Side-chain choices in a minibinder against a phage dUTPase

A surface that mixes exposed hydrocarbon with charged groups poses a double problem: a binder must cover the nonpolar parts without stranding the charges away from water or a partner. The dUTPase of the Staphylococcus aureus phage DI presents such a surface, here to a helical minibinder of 90 residues. All structures and effects on binding below are computed, and none has been measured.

Target sequence: MASMTGGQQMGRGSMTNTLTTDQLQELLQIQKEFDDRIPTLNLGDSKIAYVVEFFEWFNTLETFKNWKKKPGKPLDVQLDELADILLFGLSIANQQGFEEYDRDLFFESFDEEYFLDFPYLRNQDMIYDMMSEFYDDDLTSIRRLVIVFKIAEQLYTIDQLIDAYKKKMKRNHERQDGTADAGKGYV

Starting binder: SEAFKQFLKDFVDFLKKLQKIKELHDIKKFYKEHSMELIEELEDMIKNADPGDPQSKKFAEQVLDLFKRARKEYLEDINEAIEEEERRKQ

Co-folded model of the target and the binder:
């Protein structure tokens, strides 16, 4: 990135690490429009997929390959898997009903959460605690969204996650338009 | 489920022990043997799954598939690292 000092892309250079109400509503709407076209949508399957995608994302960090000099898959691979977690988090929220009260609770919880420490995500000690939350029936749709947005806030940026999610949803729509969806669980 | 919580504890313990091993051949030996024990735990969960909770079985099956793929990739990666180390010693 040769001369990015001064006078650079102001609008694009705002790598804001915040999530607004409008942004959350937009993401929920994007996911709802996609899900409305899936007659076989299943809450239980979505909950399973959320946790499976969390494991997929965790694997891209390669924290358990300490013998590598630069562990971790390329950034775009990591963000693509993180976007899958967001996809199922948004889907679950829409399926269970995500109203104004839930949105307010989300932001209250998100602003108070300090659960992610970058050394802890690279430290295997925290994996058990995070995973035990994901398997309990007590995990709320609010908590699922807090987790994925906090990961983005602390390890990446929220804008990077949103961009990766929107790219993924554009590909999903193009795939649906260009291919038969029978037998994929979208129908 | 209590079985899956126990699996997670064993998985975390496995990862903690793995991180302490320094020599590549010892890492491979430990990973190969003990990741197989974890796979067997997942297989037992599927075998013993409650018929009244089909989602629990489906979940264990998807985690098993993920873990098998991760194990294959890990062993491929460490074999390449071992081969590179052997080449440098020659």
């Amino acid at each position: 990135m040769a001369s990015m000092t001064g006078g650079q892309q102001m609008g694009r250079g705002s790598m804001t690490n915040t999530l607004t109400t409008d942004q959350l509503q937009e993401l929920l709407q994007i996911q709802k429009e996609f899900d409305d076209r899936i007659p076989t949508l299943n809450l239980g399957d979505s909950k399973i997929a959320y946790v499976v995608e969390f494991f997929e994302w965790f694997n891209t960090l390669e924290t358990f390959k300490n013998w590598k000099k630069k562990p971790g898959k390329p950034l775009d691979v990591q963000l693509d898997e993180l976007a899958d977690i967001l996809l199922f988090g948004l889907s679950i929220a829409n399926q269970q009903g995500f109203e104004e009260y839930d949105r307010d609770l989300f932001f209250e919880s998100f602003d108070e959460e300090y659960f992610l420490d970058f050394p802890y995500l690279r430290n295997q000690d925290m994996i058990y605690d995070m995973m035990s939350e994901f398997y309990d029936d007590d995990l709320t749709s609010i908590r699922r969204l807090v987790i994925v947005f906090k990961i983005a806030e602390q390890l990446y940026t929220i804008d990077q996650l949103i961009d990766a999610y929107k790219k993924k949803m554009k590909r999903n729509h193009e795939r649906q338009d260009g291919t038969a969806d029978a037998g994929k669980g979208y129908v | 489920s209590e079985a899956f919580k126990q699996f997670l504890k064993d998985f975390v313990d496995f990862l903690k022990k793995l991180q302490k091993i320094k020599e590549l051949h010892d890492i491979k030996k430990f990973y190969k043997e003990h990741s197989m024990e974890l796979i067997e735990e997942l297989e037992d969960m599927i075998k013993n799954a409650d018929p009244g909770d089909p989602q629990s079985k489906k979940f264990a099956e998807q985690v098993l598939d993920l873990f098998k793929r991760a194990r294959k990739e890990y062993l491929e990666d460490i074999n390449e690292a071992i081969e590179e180390e052997e080449r440098r010693k020659q």

In the starting complex, binder helix 1 lies against target Gln124, Tyr128, Met131 and Tyr135, and helix 2 touches target Trp67. Helix 3 runs from target Ile48, past Phe55, to the loop bearing Phe64, Lys65 and Trp67. Each variant is made from, and compared with, the best design so far, called the incumbent. All substitutions are in the binder.

With Phe59Tyr+Gln62Ser, predicted binding falls below that of the starting design. Binder Phe59 rests against target Ile48, Val51 and Tyr135, whereas tyrosine keeps only Ile48. Position 62, also on helix 3, merely grazes target Ile48 and Val52 with either side chain. A hydroxyl may be unwelcome in this nonpolar patch, but the two substitutions cannot be judged separately.

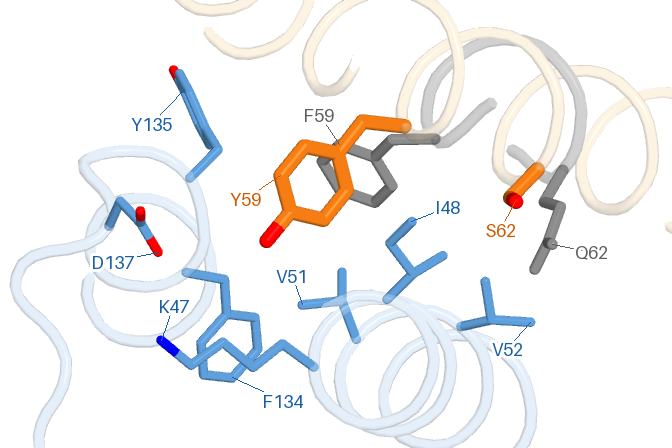
Phe59Tyr+Gln62Ser near target Ile48, Val51, Val52 and Tyr135, with old side chains gray, new ones orange and target residues blue. Dashes in these pictures mark polar contacts in a single prediction; the text follows the consensus of the predictions, so the two can differ.

The Leu15Phe+Asp77Arg variant is predicted to bind far less tightly than the incumbent. Binder Leu15 ordinarily meets target Phe64 and Gln124, while binder Asp77 forms a salt bridge with target Lys65 and touches Trp67. The variant cannot be placed reliably, so its contacts are unknown. Crowding by the new ring and repulsion between arginine and target Lys65 are both possible causes.

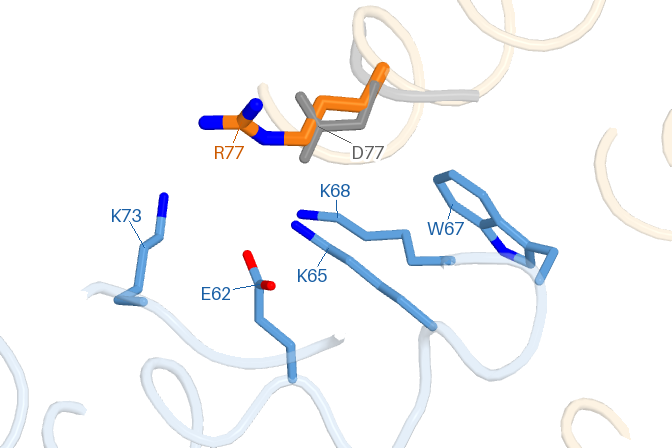
Asp77Arg laid onto the earlier design's pose, near target Glu62, Lys65 and Trp67.

Glu73Ile+Asp77Thr is expected to impair binding severely. Binder Glu73 loses its salt bridge to target Lys73, and the isoleucine only brushes target Lys65. Threonine at 77 stays against target Trp67 but gives up the bridge to Lys65. Removing both acids beside this lysine-rich stretch plausibly costs more than new contacts elsewhere repay.

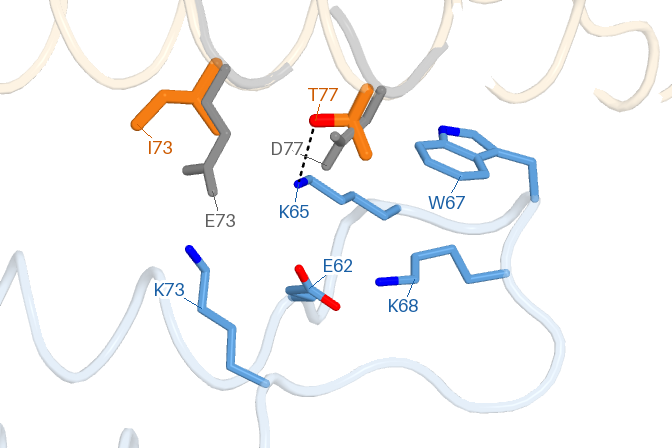
Glu73Ile+Asp77Thr beside target Lys65, Trp67 and Lys73.

Phe59Trp yields a binder about equivalent to the incumbent in predicted affinity. The indole retains target Ile48 and Val51 but loses Tyr135, while binder Lys16 reaches target Tyr128 and binder Gln55 reaches target Ile48. The patch apparently accepts a larger hydrophobic group without rewarding it, and the starting design remains the incumbent.

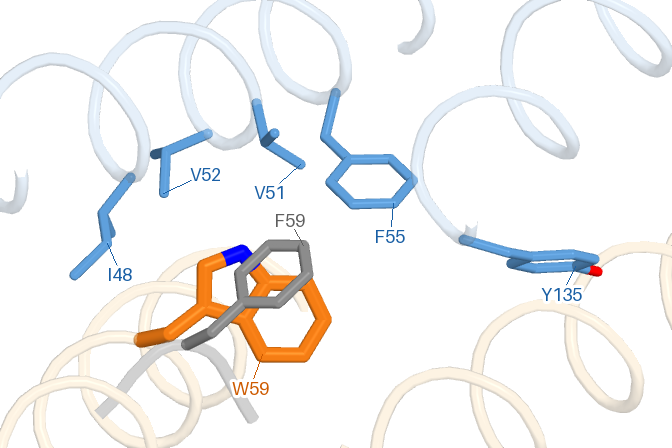
Phe59Trp among target Ile48, Val51, Phe55 and Tyr135.

After Phe59Leu, modelled binding moves upward, and this variant becomes the incumbent. Like tryptophan, leucine keeps target Ile48 and Val51 and lets go of Tyr135. Farther away, binder Lys16 meets target Tyr128, and binder Leu18 and Ile21 gain backbone hydrogen bonds with target Asn66. A compact, branched side chain may fit the aliphatic patch better than a ring, letting the rest of the binder settle.

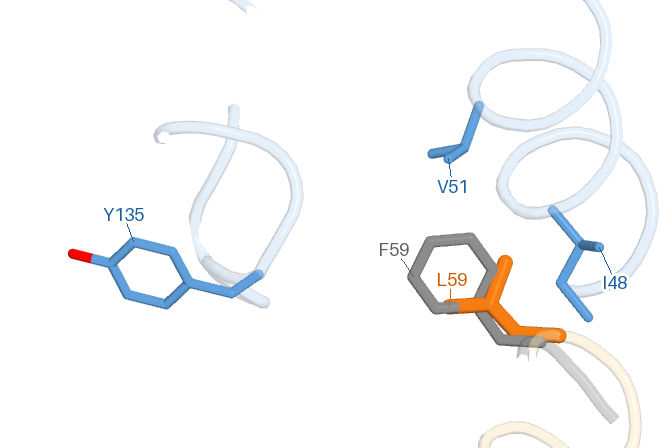
Phe59Leu with target Ile48, Val51 and Tyr135.

The Phe67Leu variant is computed to bind about as tightly as the incumbent and is not retained. Binder Phe67, on helix 3, leans on target Phe55, whereas the shorter leucine makes no lasting contact. This pairing of rings seems dispensable, perhaps because other binder residues also cover Phe55.

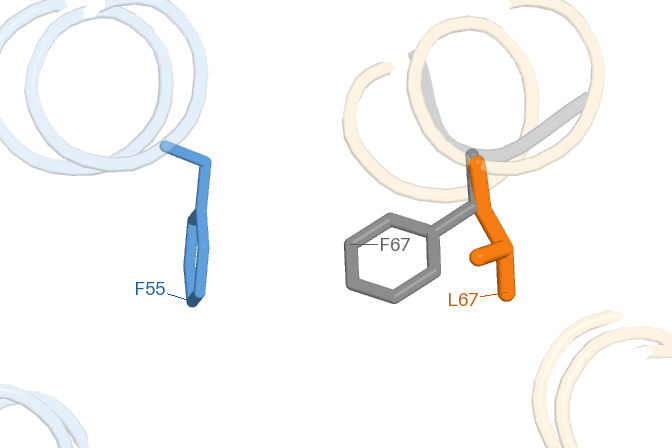
Phe67Leu opposite target Phe55.

Glu73His is predicted to make no real difference to binding. The salt bridge with target Lys73 disappears, and histidine finds no regular partner. Glutamate stays, but its ion pair appears to be worth little, as is common where water competes for both charges. The earlier loss with Glu73Ile+Asp77Thr is therefore hard to blame on this bridge alone.

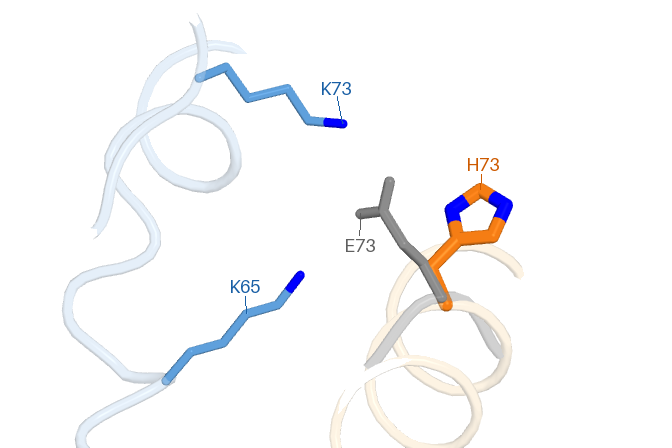
Glu73His near target Lys65 and Lys73.

Arg69His+Asp77Gln gives a binder that roughly matches the incumbent in the model, and neither substitution is kept. Position 69 loses its salt bridge to target Glu56. Glutamine at 77 still touches target Trp67 and trades the Lys65 salt bridge for hydrogen bonds to target Lys65 and Lys68. It also removes a negative charge from beside target Glu62, so gains and losses may cancel.

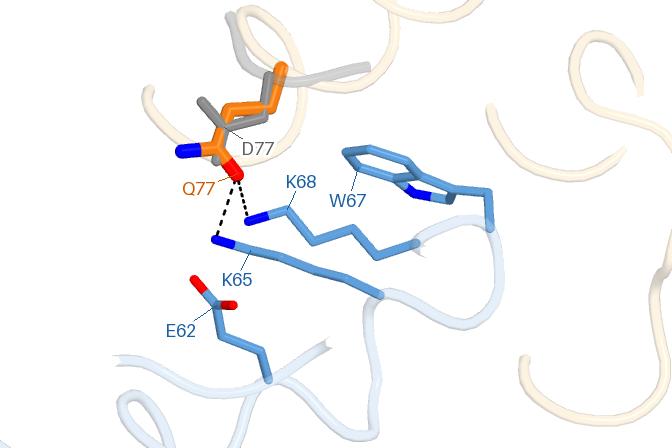
Asp77Gln among target Glu62, Lys65, Trp67 and Lys68.

With Lys5Tyr+Phe67Ile, computed binding moves neither up nor down appreciably, and the incumbent stands. Tyrosine at 5 keeps the lysine's contact with target Tyr135 and adds Ser132, while isoleucine at 67 still reaches target Phe55. The beginning of helix 1 gains contacts, but binder Phe11 leaves target Met131, and binder Leu15 and Lys16 leave target Tyr128. Packing seems simply to be redistributed.

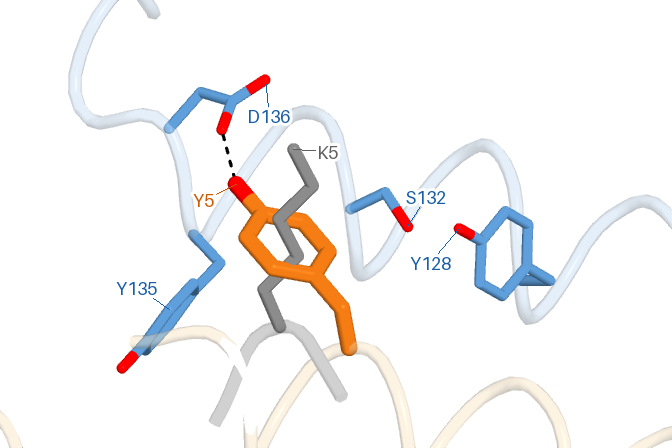
Lys5Tyr near target Tyr128, Ser132 and Tyr135.

The Gln19Glu+Tyr74Glu variant is predicted to bind more tightly and becomes the incumbent, with Leu59 still in place. On helix 1, Gln19 hydrogen-bonds to target Gln124, and glutamate adds a bond to target Tyr128, whose hydroxyl is a good donor to a carboxylate. On helix 3, Tyr74 lies across target Phe64, Lys65 and Trp67, hydrogen-bonding to the Phe64 backbone and to Trp67. Glutamate gives up those bonds but still touches Phe64 and forms a salt bridge with Lys65. Binder Ile27 and Tyr31 also close in on target Phe64. This comparison alone cannot divide the credit.

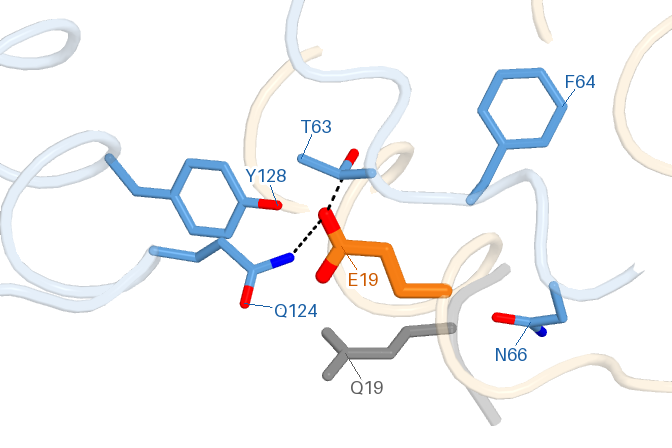
Gln19Glu with target Phe64, Asn66, Gln124 and Tyr128.

Glu19Met is expected to impair binding. Methionine lies against target Phe64 and Gln124 but does not replace the hydrogen bonds to Gln124 and Tyr128, and binder Ile27 and Ile78 lose target Phe64. Because only one residue changes, the result suggests that polar bonding is worth more here than nonpolar contact. Glu19 stays.

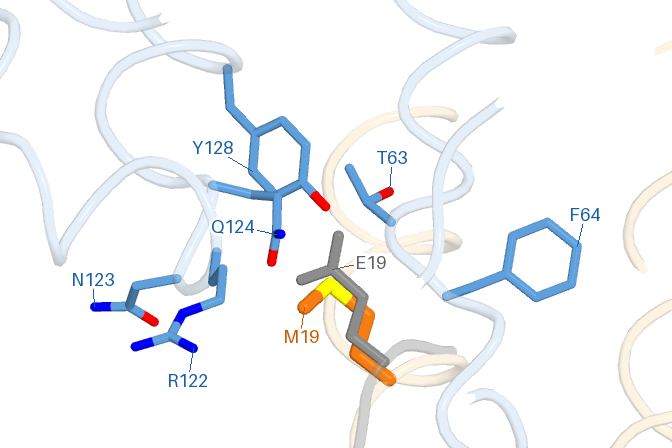
Glu19Met beside target Phe64, Gln124 and Tyr128.

Leu18Trp, applied to the incumbent, yields a far looser binder in the model. Leucine sits against target Phe64, whereas tryptophan meets Lys65 instead. Contacts change along helix 1, with binder Leu8 losing target Phe134 and Tyr135 and binder Phe11 losing target Met131. The likely reading is that the indole does not fit the leucine's space and displaces the helix.

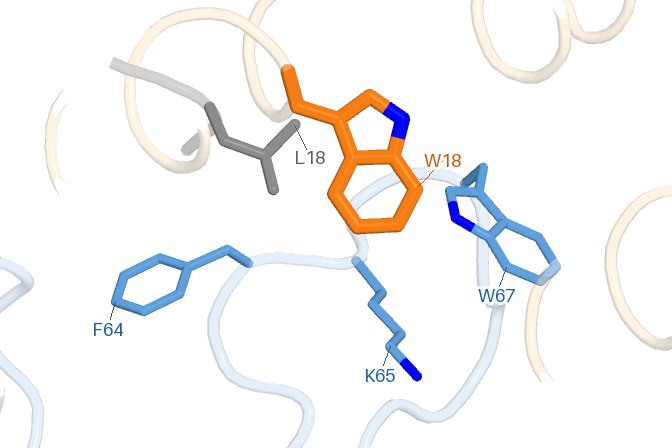
Leu18Trp near target Phe64, Lys65 and Trp67.

After Glu74Val, predicted binding holds about level, and Glu74 remains. Valine keeps contact with target Phe64 but cannot pair with Lys65. Elsewhere the changes are mixed, as binder Phe11 gains target Phe58 while binder Ile27 and Ile78 lose Phe64. The charge at 74 appears unnecessary, which points toward Glu19 as the source of the earlier paired gain.

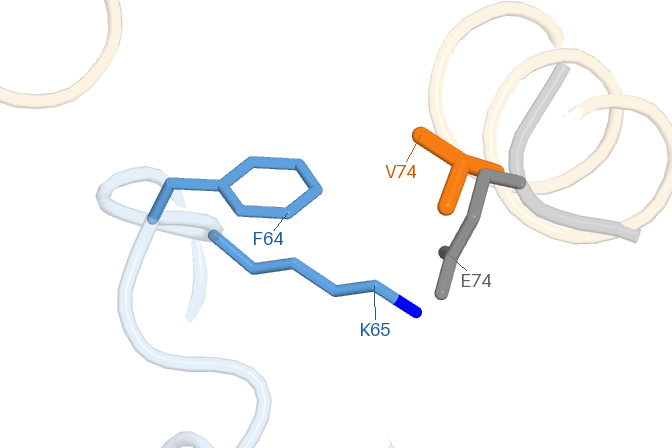
Glu74Val beside target Phe64 and Lys65.

The Val63Tyr variant is computed to bind far less tightly than the incumbent. Valine, on helix 3, fits against target Phe55, but tyrosine contacts Val52 instead. Binder Leu59 loses target Val51, and binder Lys5 and Leu8 lose target Tyr135 and Phe134, respectively. Disruption on both helices suggests that there is too little room for a phenol ring.

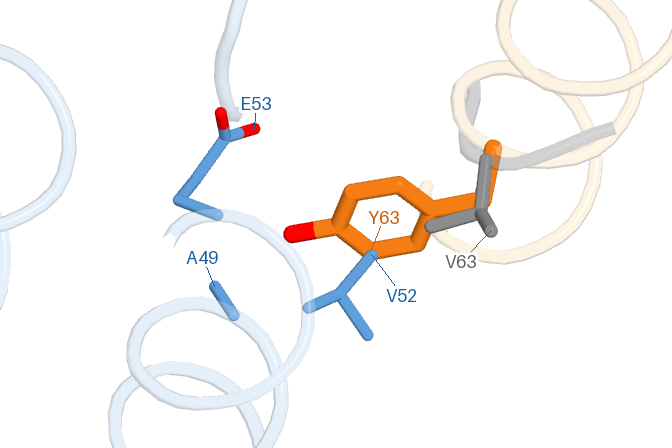
Val63Tyr near target Ala49, Val52 and Glu53, with the old binder laid onto the new pose.

Leu18Lys+Leu59Arg is predicted to weaken binding greatly. Binder Leu18 covers target Phe64, and binder Leu59 covers target Ile48 and Val51. With both replaced, no dependable arrangement of the complex emerges. Burying charges against nonpolar groups is costly and could explain the result, although the share due to each substitution is unknown.

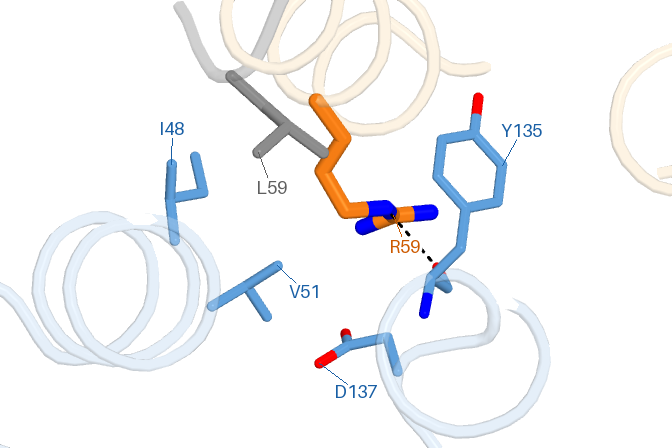
Leu59Arg with target Ile48, Val51, Tyr135 and Asp137.

Leu8Phe+Leu18Phe produces a much looser binder by prediction. The local partners do not explain this: position 8 still meets target Phe55, Phe134 and Tyr135, and position 18 still meets Phe64. However, binder Ile27, Gln62 and Val63 lose target Phe64, Ile48 and Phe55, respectively. One or both rings may prop the surfaces apart.

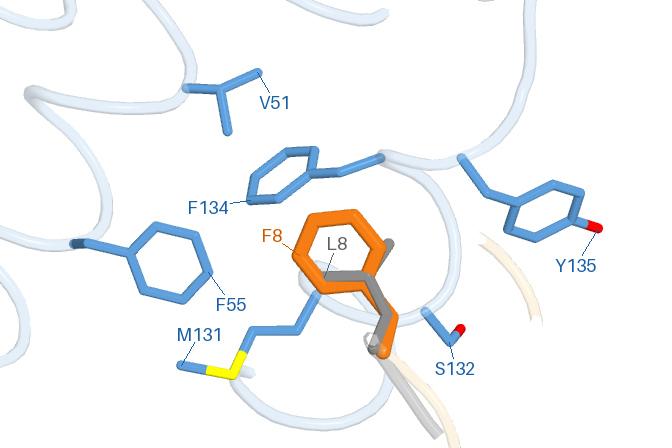
Leu8Phe among target Phe55, Met131, Phe134 and Tyr135.

With Glu23Asp+Glu74Tyr, modelled binding stays about where it is, and the incumbent is retained. Position 23, in a binder loop, has no persistent target contact with either acid. Tyrosine at 74 recovers its packing and hydrogen bonds on the target loop in place of the Lys65 salt bridge, while binder Leu18 loses target Phe64 and binder Glu19 loses its bond to target Tyr128. These changes may offset one another, so that bond alone does not decide the outcome.

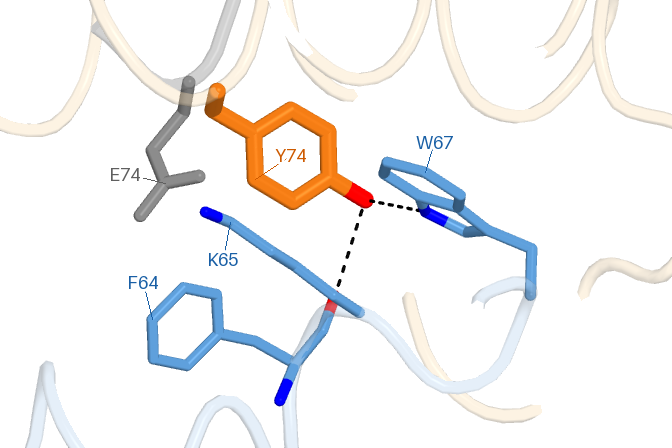
Glu74Tyr beside target Phe64, Lys65 and Trp67.

The best design of the series carries Gln19Glu+Phe59Leu+Tyr74Glu. It is predicted to bind far better than the starting design, and its interface is modelled with confidence.

Final binder: SEAFKQFLKDFVDFLKKLEKIKELHDIKKFYKEHSMELIEELEDMIKNADPGDPQSKKLAEQVLDLFKRARKEELEDINEAIEEEERRKQ

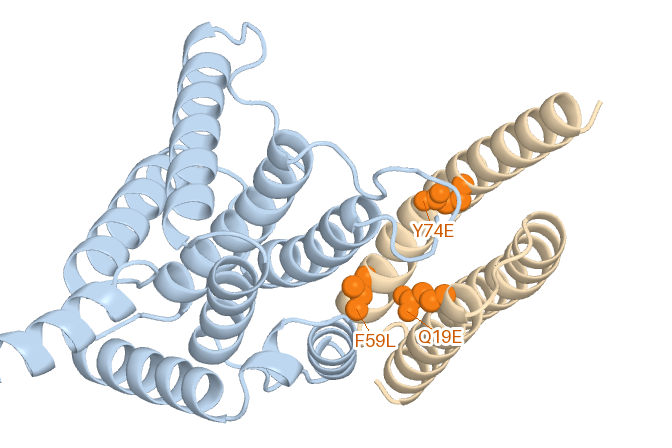
The whole final complex, with the target pale blue, the binder pale orange and the side chains of Gln19Glu+Phe59Leu+Tyr74Glu as orange spheres.

For this target, the predictions favor a nonpolar face of modestly sized aliphatic side chains. Binder Leu59 suits target Ile48 and Val51, binder Val63 suits target Phe55, and binder Leu18 suits target Phe64. Binder Leu8 and Leu15 cover the target's aromatic and methionine surface, although each is varied only alongside another substitution. Binder Leu24, Ile27, Ile78 and Ala81 surround target Trp67, but their importance is untested.

Among the polar positions, the predictions favor a hydrogen-bond acceptor such as glutamate at binder position 19, facing target Gln124 and Tyr128. Position 77 seems best served by a side chain that can bond to target Lys65, such as aspartate or glutamine, though this rests on paired substitutions. Position 74 accepts glutamate, valine or tyrosine, all of which touch target Phe64, and positions 5, 23, 67, 69 and 73 also show some latitude. The changes to avoid are large rings at 18 and 63 and, less certainly, rings at 8 and 15, tyrosine at 59, positive charge at 18, 59 or 77, and replacing the acids at 73 and 77 together.